# Mutating a minibinder against a bacterial aldoketomutase

Target aldoketomutase: MSMKAKRLLHTRLRISNLEESIKFFTQVLGMNVVRQTKSPRGSVLTFLRIAGSEEEIELCYYPESGKVDVPPDLIHLAFEVDNLEQFGIHSSKLGYPFSDGPTITSSGTKFAFIDGPDGYEIELIERKENDSI

Starting minibinder: GLEPKEAGYNILVEAKKDGEKVPLLIQTLGERDKDGEIEVNFQVVLLNPEPGLYPFKDEEELEEYLKKVLDEKEVEKAMKEVKKSKKELIEELR

Backbone model:
């Protein structure tokens, strides 16, 4: 009998500015806030997810921990989008232009990156239609 | 049966109360069950100065809350956007 985890529930991101981060994840990426709580030491924890998906992002705002600055190439989160070009126009209007890409692979998959608040890197992927299902 | 489906719309409201900015997020949240029945709920996320999250079962409860925290003209503007997002959300869930 093999033991394994059942699912990834959430990824915690420490953040410097709660309003900025909530605006980014909701306005740029279209996520919804699903719950919010305070820890005993005063952290504000905000959980977001994409409608229909189970995995959550947990934003951890704790002002006593100081400014957050994520170094490049440490971590990124990848999100699927329907149209990368149109997404790039959308995100650029909101102040988040592509930091890398767009890139088109030989299979026709398109991807690009944006830099989220605090330096959290976000990968945006448009898959070819035959890669769905 | 139908496959269950969810959708959500976020309206960023840069409203005011007595001359001070009250930035909040209004979420219109919808679910379609396996029988095709659609349920719509609302949620307000206060962004500053004190973060908070407040659910509402319908537009009437949402509007009554907004009247407590926003100027009247801002409530009217926000509710117009809420009604638009609800229509779009229902169309998406069909």
């Amino acid at each position: 009998m093999s033991m394994k985890a059942k699912r990834l529930l959430h990824t915690r991101l420490r953040i410097s500015n709660l309003e900025e981060s909530i605006k980014f994840f909701t306005q740029v990426l279209g996520m919804n806030v699903v719950r919010q709580t305070k820890s005993p030491r005063g952290s504000v924890l905000t959980f977001l997810r994409i409608a229909g998906s189970e995995e959550e992002i947990e934003l951890c705002y704790y002002p006593e921990s100081g400014k957050v600055d994520v170094p490049p190439d440490l971590i990124h989160l990848a999100f699927e989008v329907d149209n990368l070009e149109q997404f790039g126009i959308h995100s650029s209007k909101l102040g988040y232009p592509f930091s890398d890409g767009p890139t088109i692979t030989s299979s026709g998959t398109k991807f690009a990156f944006i830099d989220g608040p605090d330096g959290y890197e976000i990968e945006l992927i448009e898959r070819k239609e035959n890669d769905s299902i | 049966g139908l496959e269950p489906k969810e959708a959500g719309y976020n309206i960023l409201v840069e409203a005011k109360k007595d001359g001070e900015k009250v930035p909040l997020l209004i979420q219109t949240l919808g679910e379609r069950d396996k029988d095709g029945e659609i349920e719509v709920n609302f949620q307000v996320v206060l962004l500053n100065p004190e973060p908070g999250l407040y659910p509402f079962k319908d537009e009437e409860e949402l509007e009554e809350y907004l009247k407590k925290v926003l100027d009247e003209k801002e409530v009217e503007k926000a509710m117009k956007e809420v009604k638009k997002s609800k229509k779009e959300l229902i169309e998406e869930l069909r």

The site comprised a target helix (Leu18 to Gln27), a strand (Asn32 to Lys38) and nearby Arg49, Ala51 and Gly52. The binder faced it mainly with four strands. All structures and outcomes here came from computation, and none was measured. Each design was built on and compared with the baseline, the best design up to that point.

## G8S, Y9R and L25I

The G8S, Y9R and L25I variant was predicted to bind more strongly and became the baseline. Unlike glycine, Ser8 hydrogen-bonded to target Asn32. Arg9 found no lasting partner, while Ile25 rested against target Thr26 as leucine had. The added hydrogen bond may have helped, but no mutation was tested alone.

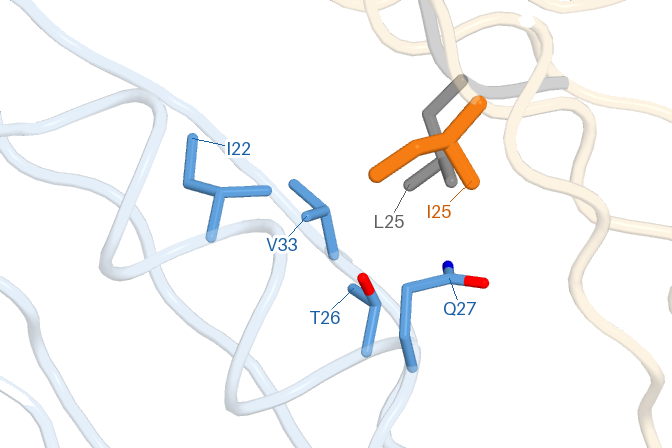
L25I near target Ile22, Thr26, Gln27 and Val33, with the old side chain gray, the new one orange and target residues blue. Only one of the repeated predictions is pictured each time, with dashes for its possible hydrogen bonds; a bond that most other predictions lack is treated as absent in the text.

## P23R, V45A and L47N

The modelled interface after P23R, V45A and L47N was far less stable. Binder Leu47 had covered target Glu19, Ile22 and Lys23; the polar asparagine retained only Ile22. Ala45 still touched target Val33 and Arg23 hydrogen-bonded to the target's Glu19 backbone, but binder Glu14 lost its salt bridge to Lys23. Poorer coverage of the helix was one plausible cause.

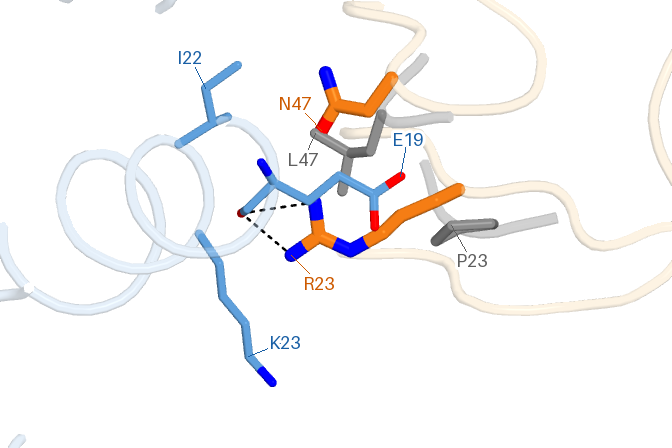
L47N and P23R with target Glu19, Ile22 and Lys23.

## L29N

Introduced into the binder, L29N left the predicted affinity about the same and was not kept. A hydrogen bond replaced leucine's packing against target Asn32, apparently an even exchange.

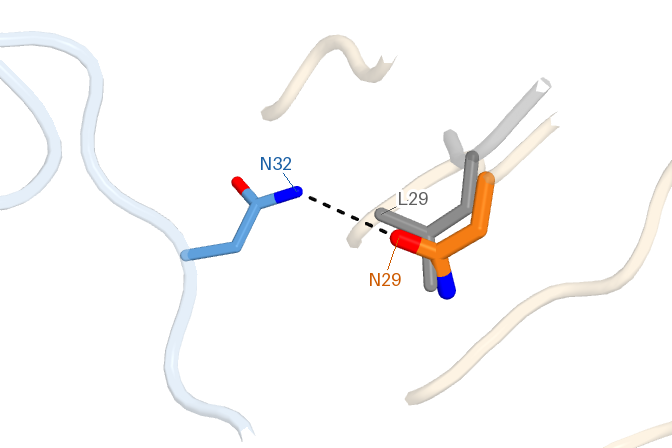
L29N beside target Asn32.

## Q27A

The binder bearing Q27A was expected to engage the target less tightly than the baseline. Binder Gln27 had lain against target Asn32 and Val33 and hydrogen-bonded to the Val33 backbone. Alanine, presumably too short, maintained none of these contacts.

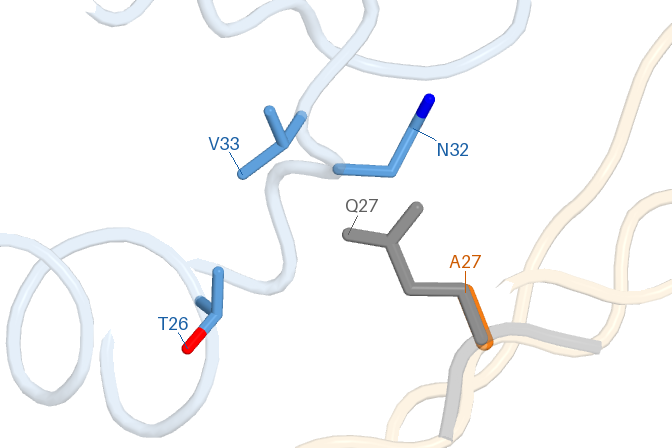
Q27A with target Thr26, Asn32 and Val33.

## I25P, Q27M and E50R

The I25P, Q27M and E50R variant was predicted to bind far less strongly. Its placement on the target was too uncertain to interpret contacts. Proline could have disrupted the strand, and methionine lacks glutamine's hydrogen-bonding amide, but both explanations remained conjecture.

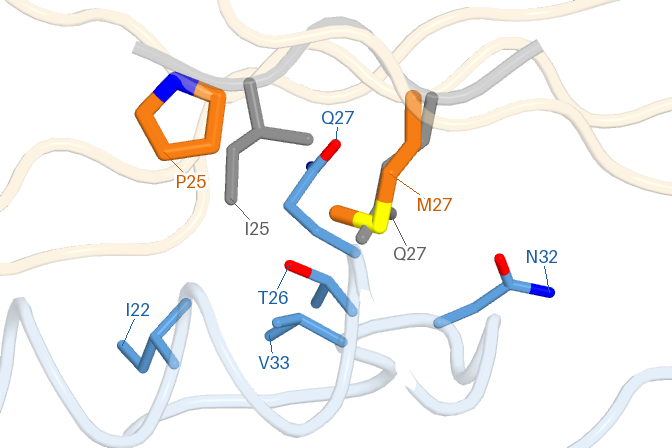
Q27M and I25P with target Ile22, Thr26, Gln27, Asn32 and Val33.

## Q43W and N48K

After Q43W and N48K, the computed interface was more stable, and both mutations joined the baseline. Binder Asn48's hydrogen bond to target Glu19 became a salt bridge from lysine. Gln43 had only grazed target Val33, and tryptophan made no persistent contact. Lys48 offered the more visible explanation, although the mutations were not separated.

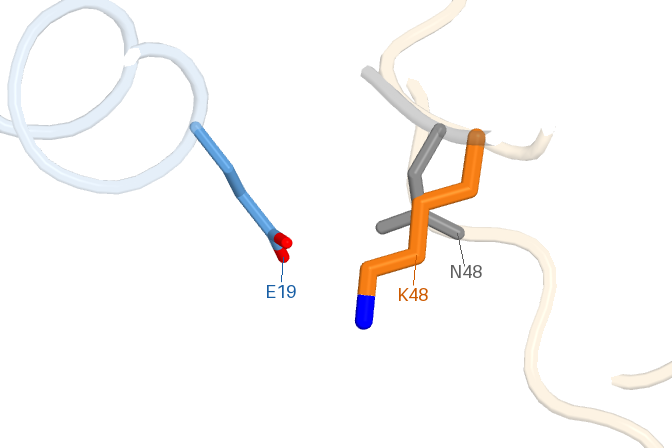
N48K beside target Glu19.

## V45P

V45P sharply compromised the predicted affinity. Proline still touched target Val33, but binder Leu47 shifted from target Glu19 and Ile22 toward Leu18. Lacking a backbone amide hydrogen, proline may have distorted the strand carrying both positions.

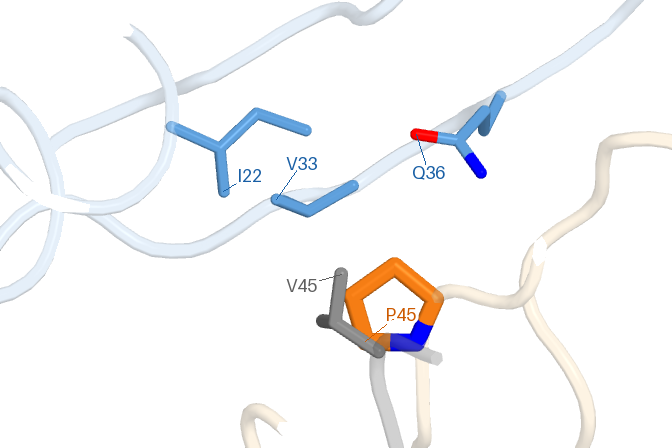
V45P with target Ile22, Val33 and Gln36.

## L12S and E50I

The binder bearing L12S and E50I engaged the target less tightly than the baseline in the prediction. Leu12 had reached target Lys23 and Gln27, whereas the smaller serine reached only Gln27. Neither residue at binder position 50 held a contact, so lost packing against the lysine was the likelier cause.

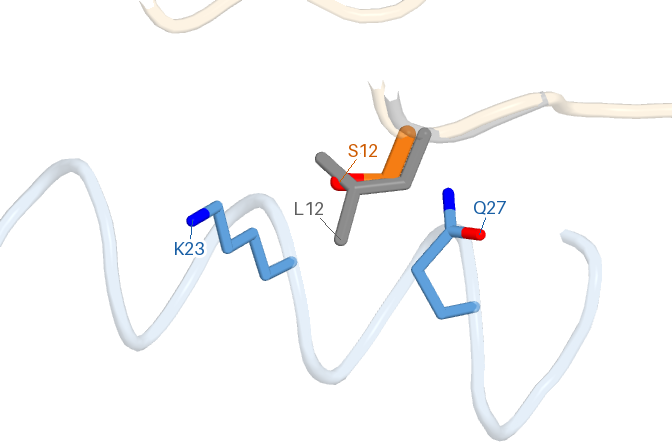
L12S with target Lys23 and Gln27.

## L53Q

The L53Q variant was expected to bind less strongly. Binder Leu53 had lain across target Val33, Val34 and Arg35, and glutamine retained only Arg35. A polar amide probably suited the two valines poorly.

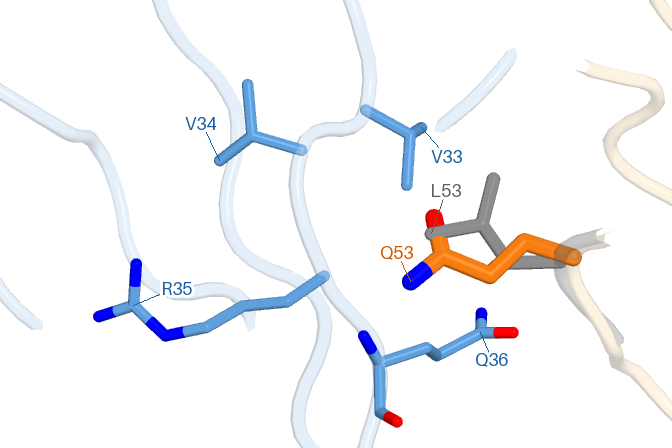
L53Q with target Val33, Val34, Arg35 and Gln36.

## Q27N and K48D

The modelled interface after Q27N and K48D was much less stable. The shorter Asn27 hydrogen-bonded to target Asn32 but lost Val33 and its backbone. Asp48 gave up the salt bridge and brought a like charge near target Glu19, with little contact remaining. Either mutation could have contributed.

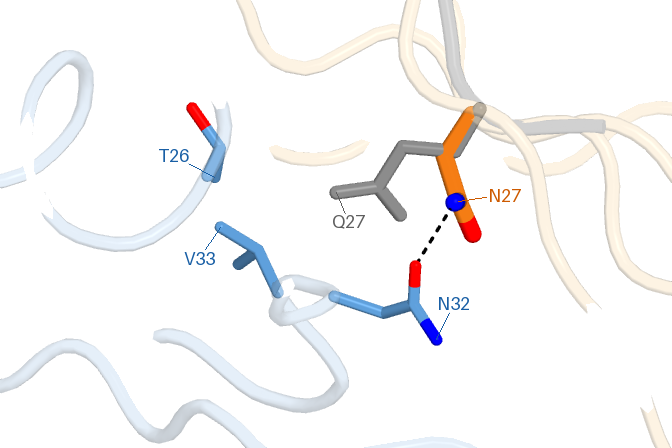
Q27N with target Thr26, Asn32 and Val33.

## N10D

Introduced alone, N10D greatly reduced the predicted affinity. Binder Asn10 had hydrogen-bonded to target Gln27 and the backbones of Thr26 and Met31; aspartate bonded only to Asn32. Asparagine's side chain can donate hydrogen bonds to backbone carbonyls and charged aspartate's cannot, which probably explained the cost of so similar a shape.

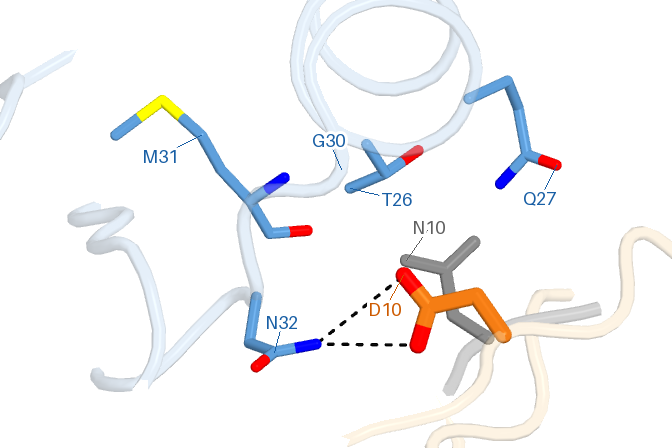
N10D with target Thr26, Gln27, Gly30, Met31 and Asn32.

## E6D and L12I

The binder bearing E6D and L12I was predicted to engage the target far less tightly than the baseline. Ile12 preserved leucine's contacts. Asp6, one carbon shorter than glutamate, lost the salt bridge to target Arg49 and the hydrogen bond to the target's Gly52 backbone. Binder Leu2 gained contacts with Arg49, apparently without compensating. Lost reach was the likelier cause, though it was not isolated.

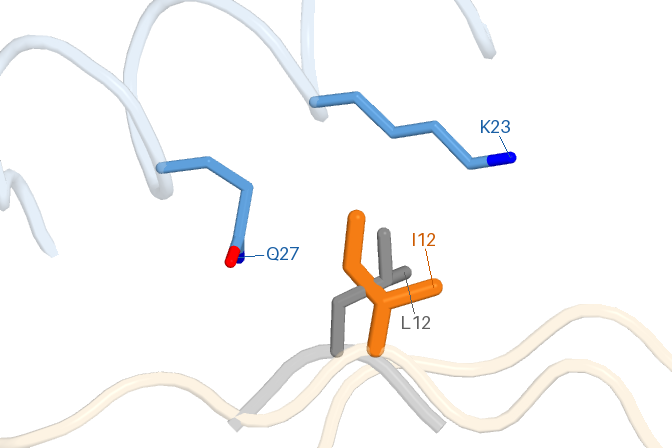
L12I with target Lys23 and Gln27.

## P23V

The P23V variant was computed to bind more strongly and became the baseline. Proline had brushed target Glu19, and valine only brushed Glu19 and Lys23, so direct contacts explained little. Valine may simply have suited the binder's strand better.

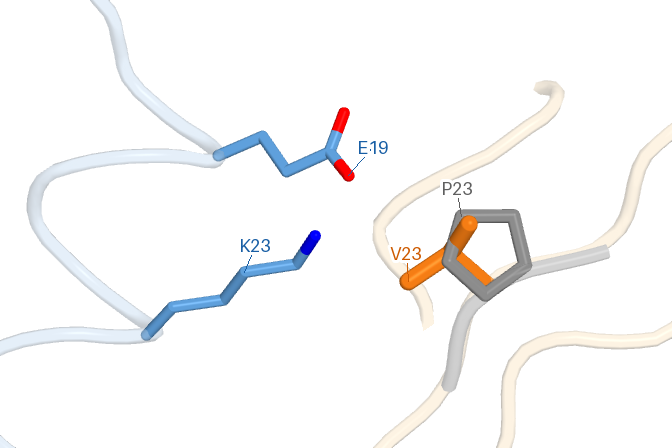
P23V with target Glu19 and Lys23.

## I25H

After I25H, the predicted interface was far less stable. Histidine left target Thr26 for Lys23 and Gln27, hydrogen-bonding to the latter. Meanwhile, binder Asn10 lost its bond to the Thr26 backbone and binder Leu47 lost Lys23. The polar ring seemed to unsettle its neighbours despite making new contacts.

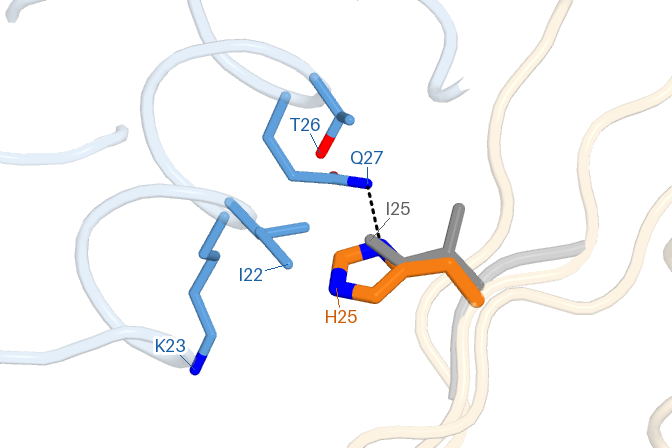
I25H with target Ile22, Lys23, Thr26 and Gln27.

## V45L

V45L lowered the expected affinity. Leucine kept target Val33 and added Ile22, but binder Leu47 lost target Glu19 and Lys23. As with proline here, the cost may have come from displacing Leu47.

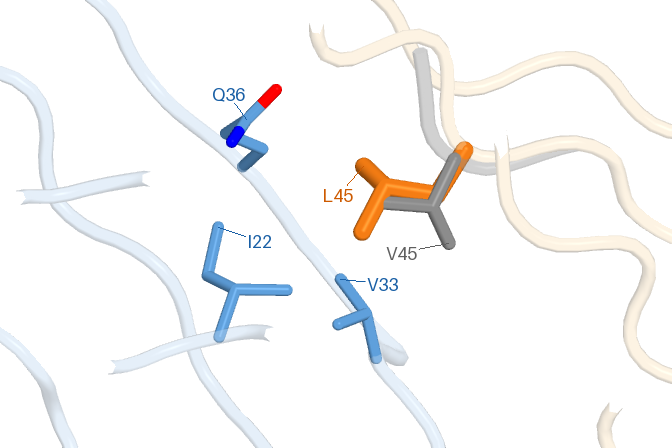
V45L with target Ile22, Val33 and Gln36.

## K48L

The binder bearing K48L was modelled to engage the target about as tightly as the baseline, which was retained. Leucine lost the salt bridge to target Glu19 but still lay against that residue, suggesting that the charge pair was dispensable.

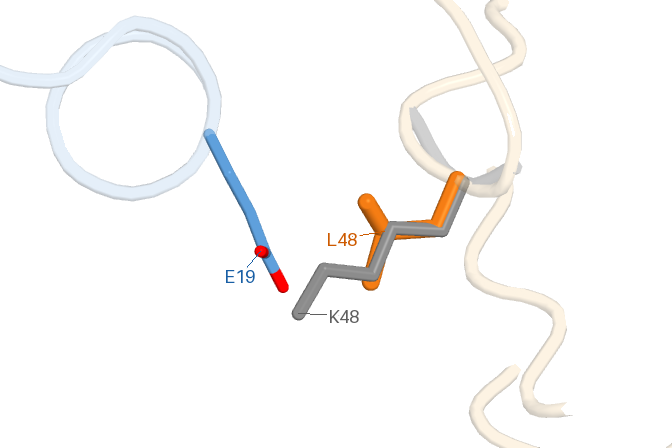
K48L beside target Glu19.

## The final design

The best design carried G8S, Y9R, P23V, L25I, Q43W and N48K. It had a confidently modelled interface and was predicted to bind far better than the starting binder.

Final sequence: GLEPKEASRNILVEAKKDGEKVVLIIQTLGERDKDGEIEVNFWVVLLKPEPGLYPFKDEEELEEYLKKVLDEKEVEKAMKEVKKSKKELIEELR

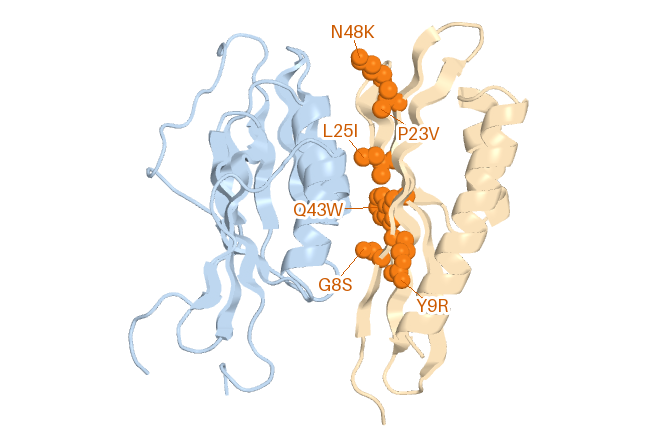
The final complex, with the target pale blue, the binder pale orange and side chains differing from the start as orange spheres.

## What the target wants from a binder

The predictions favored polar side chains with the right reach and hydrogen-bonding ability. Binder Asn10 bonded to the target's Thr26 backbone, binder Gln27 to its Val33 backbone, and binder Glu6 to its Arg49 and Gly52. The evidence for Glu6 came only from a double mutant.

They also favored aliphatic side chains on the binder: Ile25 against target Thr26, Val45 and Leu53 against Val33, and, less directly supported, Leu12 and Leu47 against the helix. Valine was preferred to proline at binder position 23. Position 29 accepted leucine or asparagine, and position 48 lysine or leucine.

The predictions argued against aspartate at binder position 10, shortening Gln27, histidine at 25, proline or leucine at 45, and glutamine at 53. Aspartate at 6 or 48 was also suspect. A new contact did not guarantee a predicted gain, particularly when neighbouring residues lost theirs.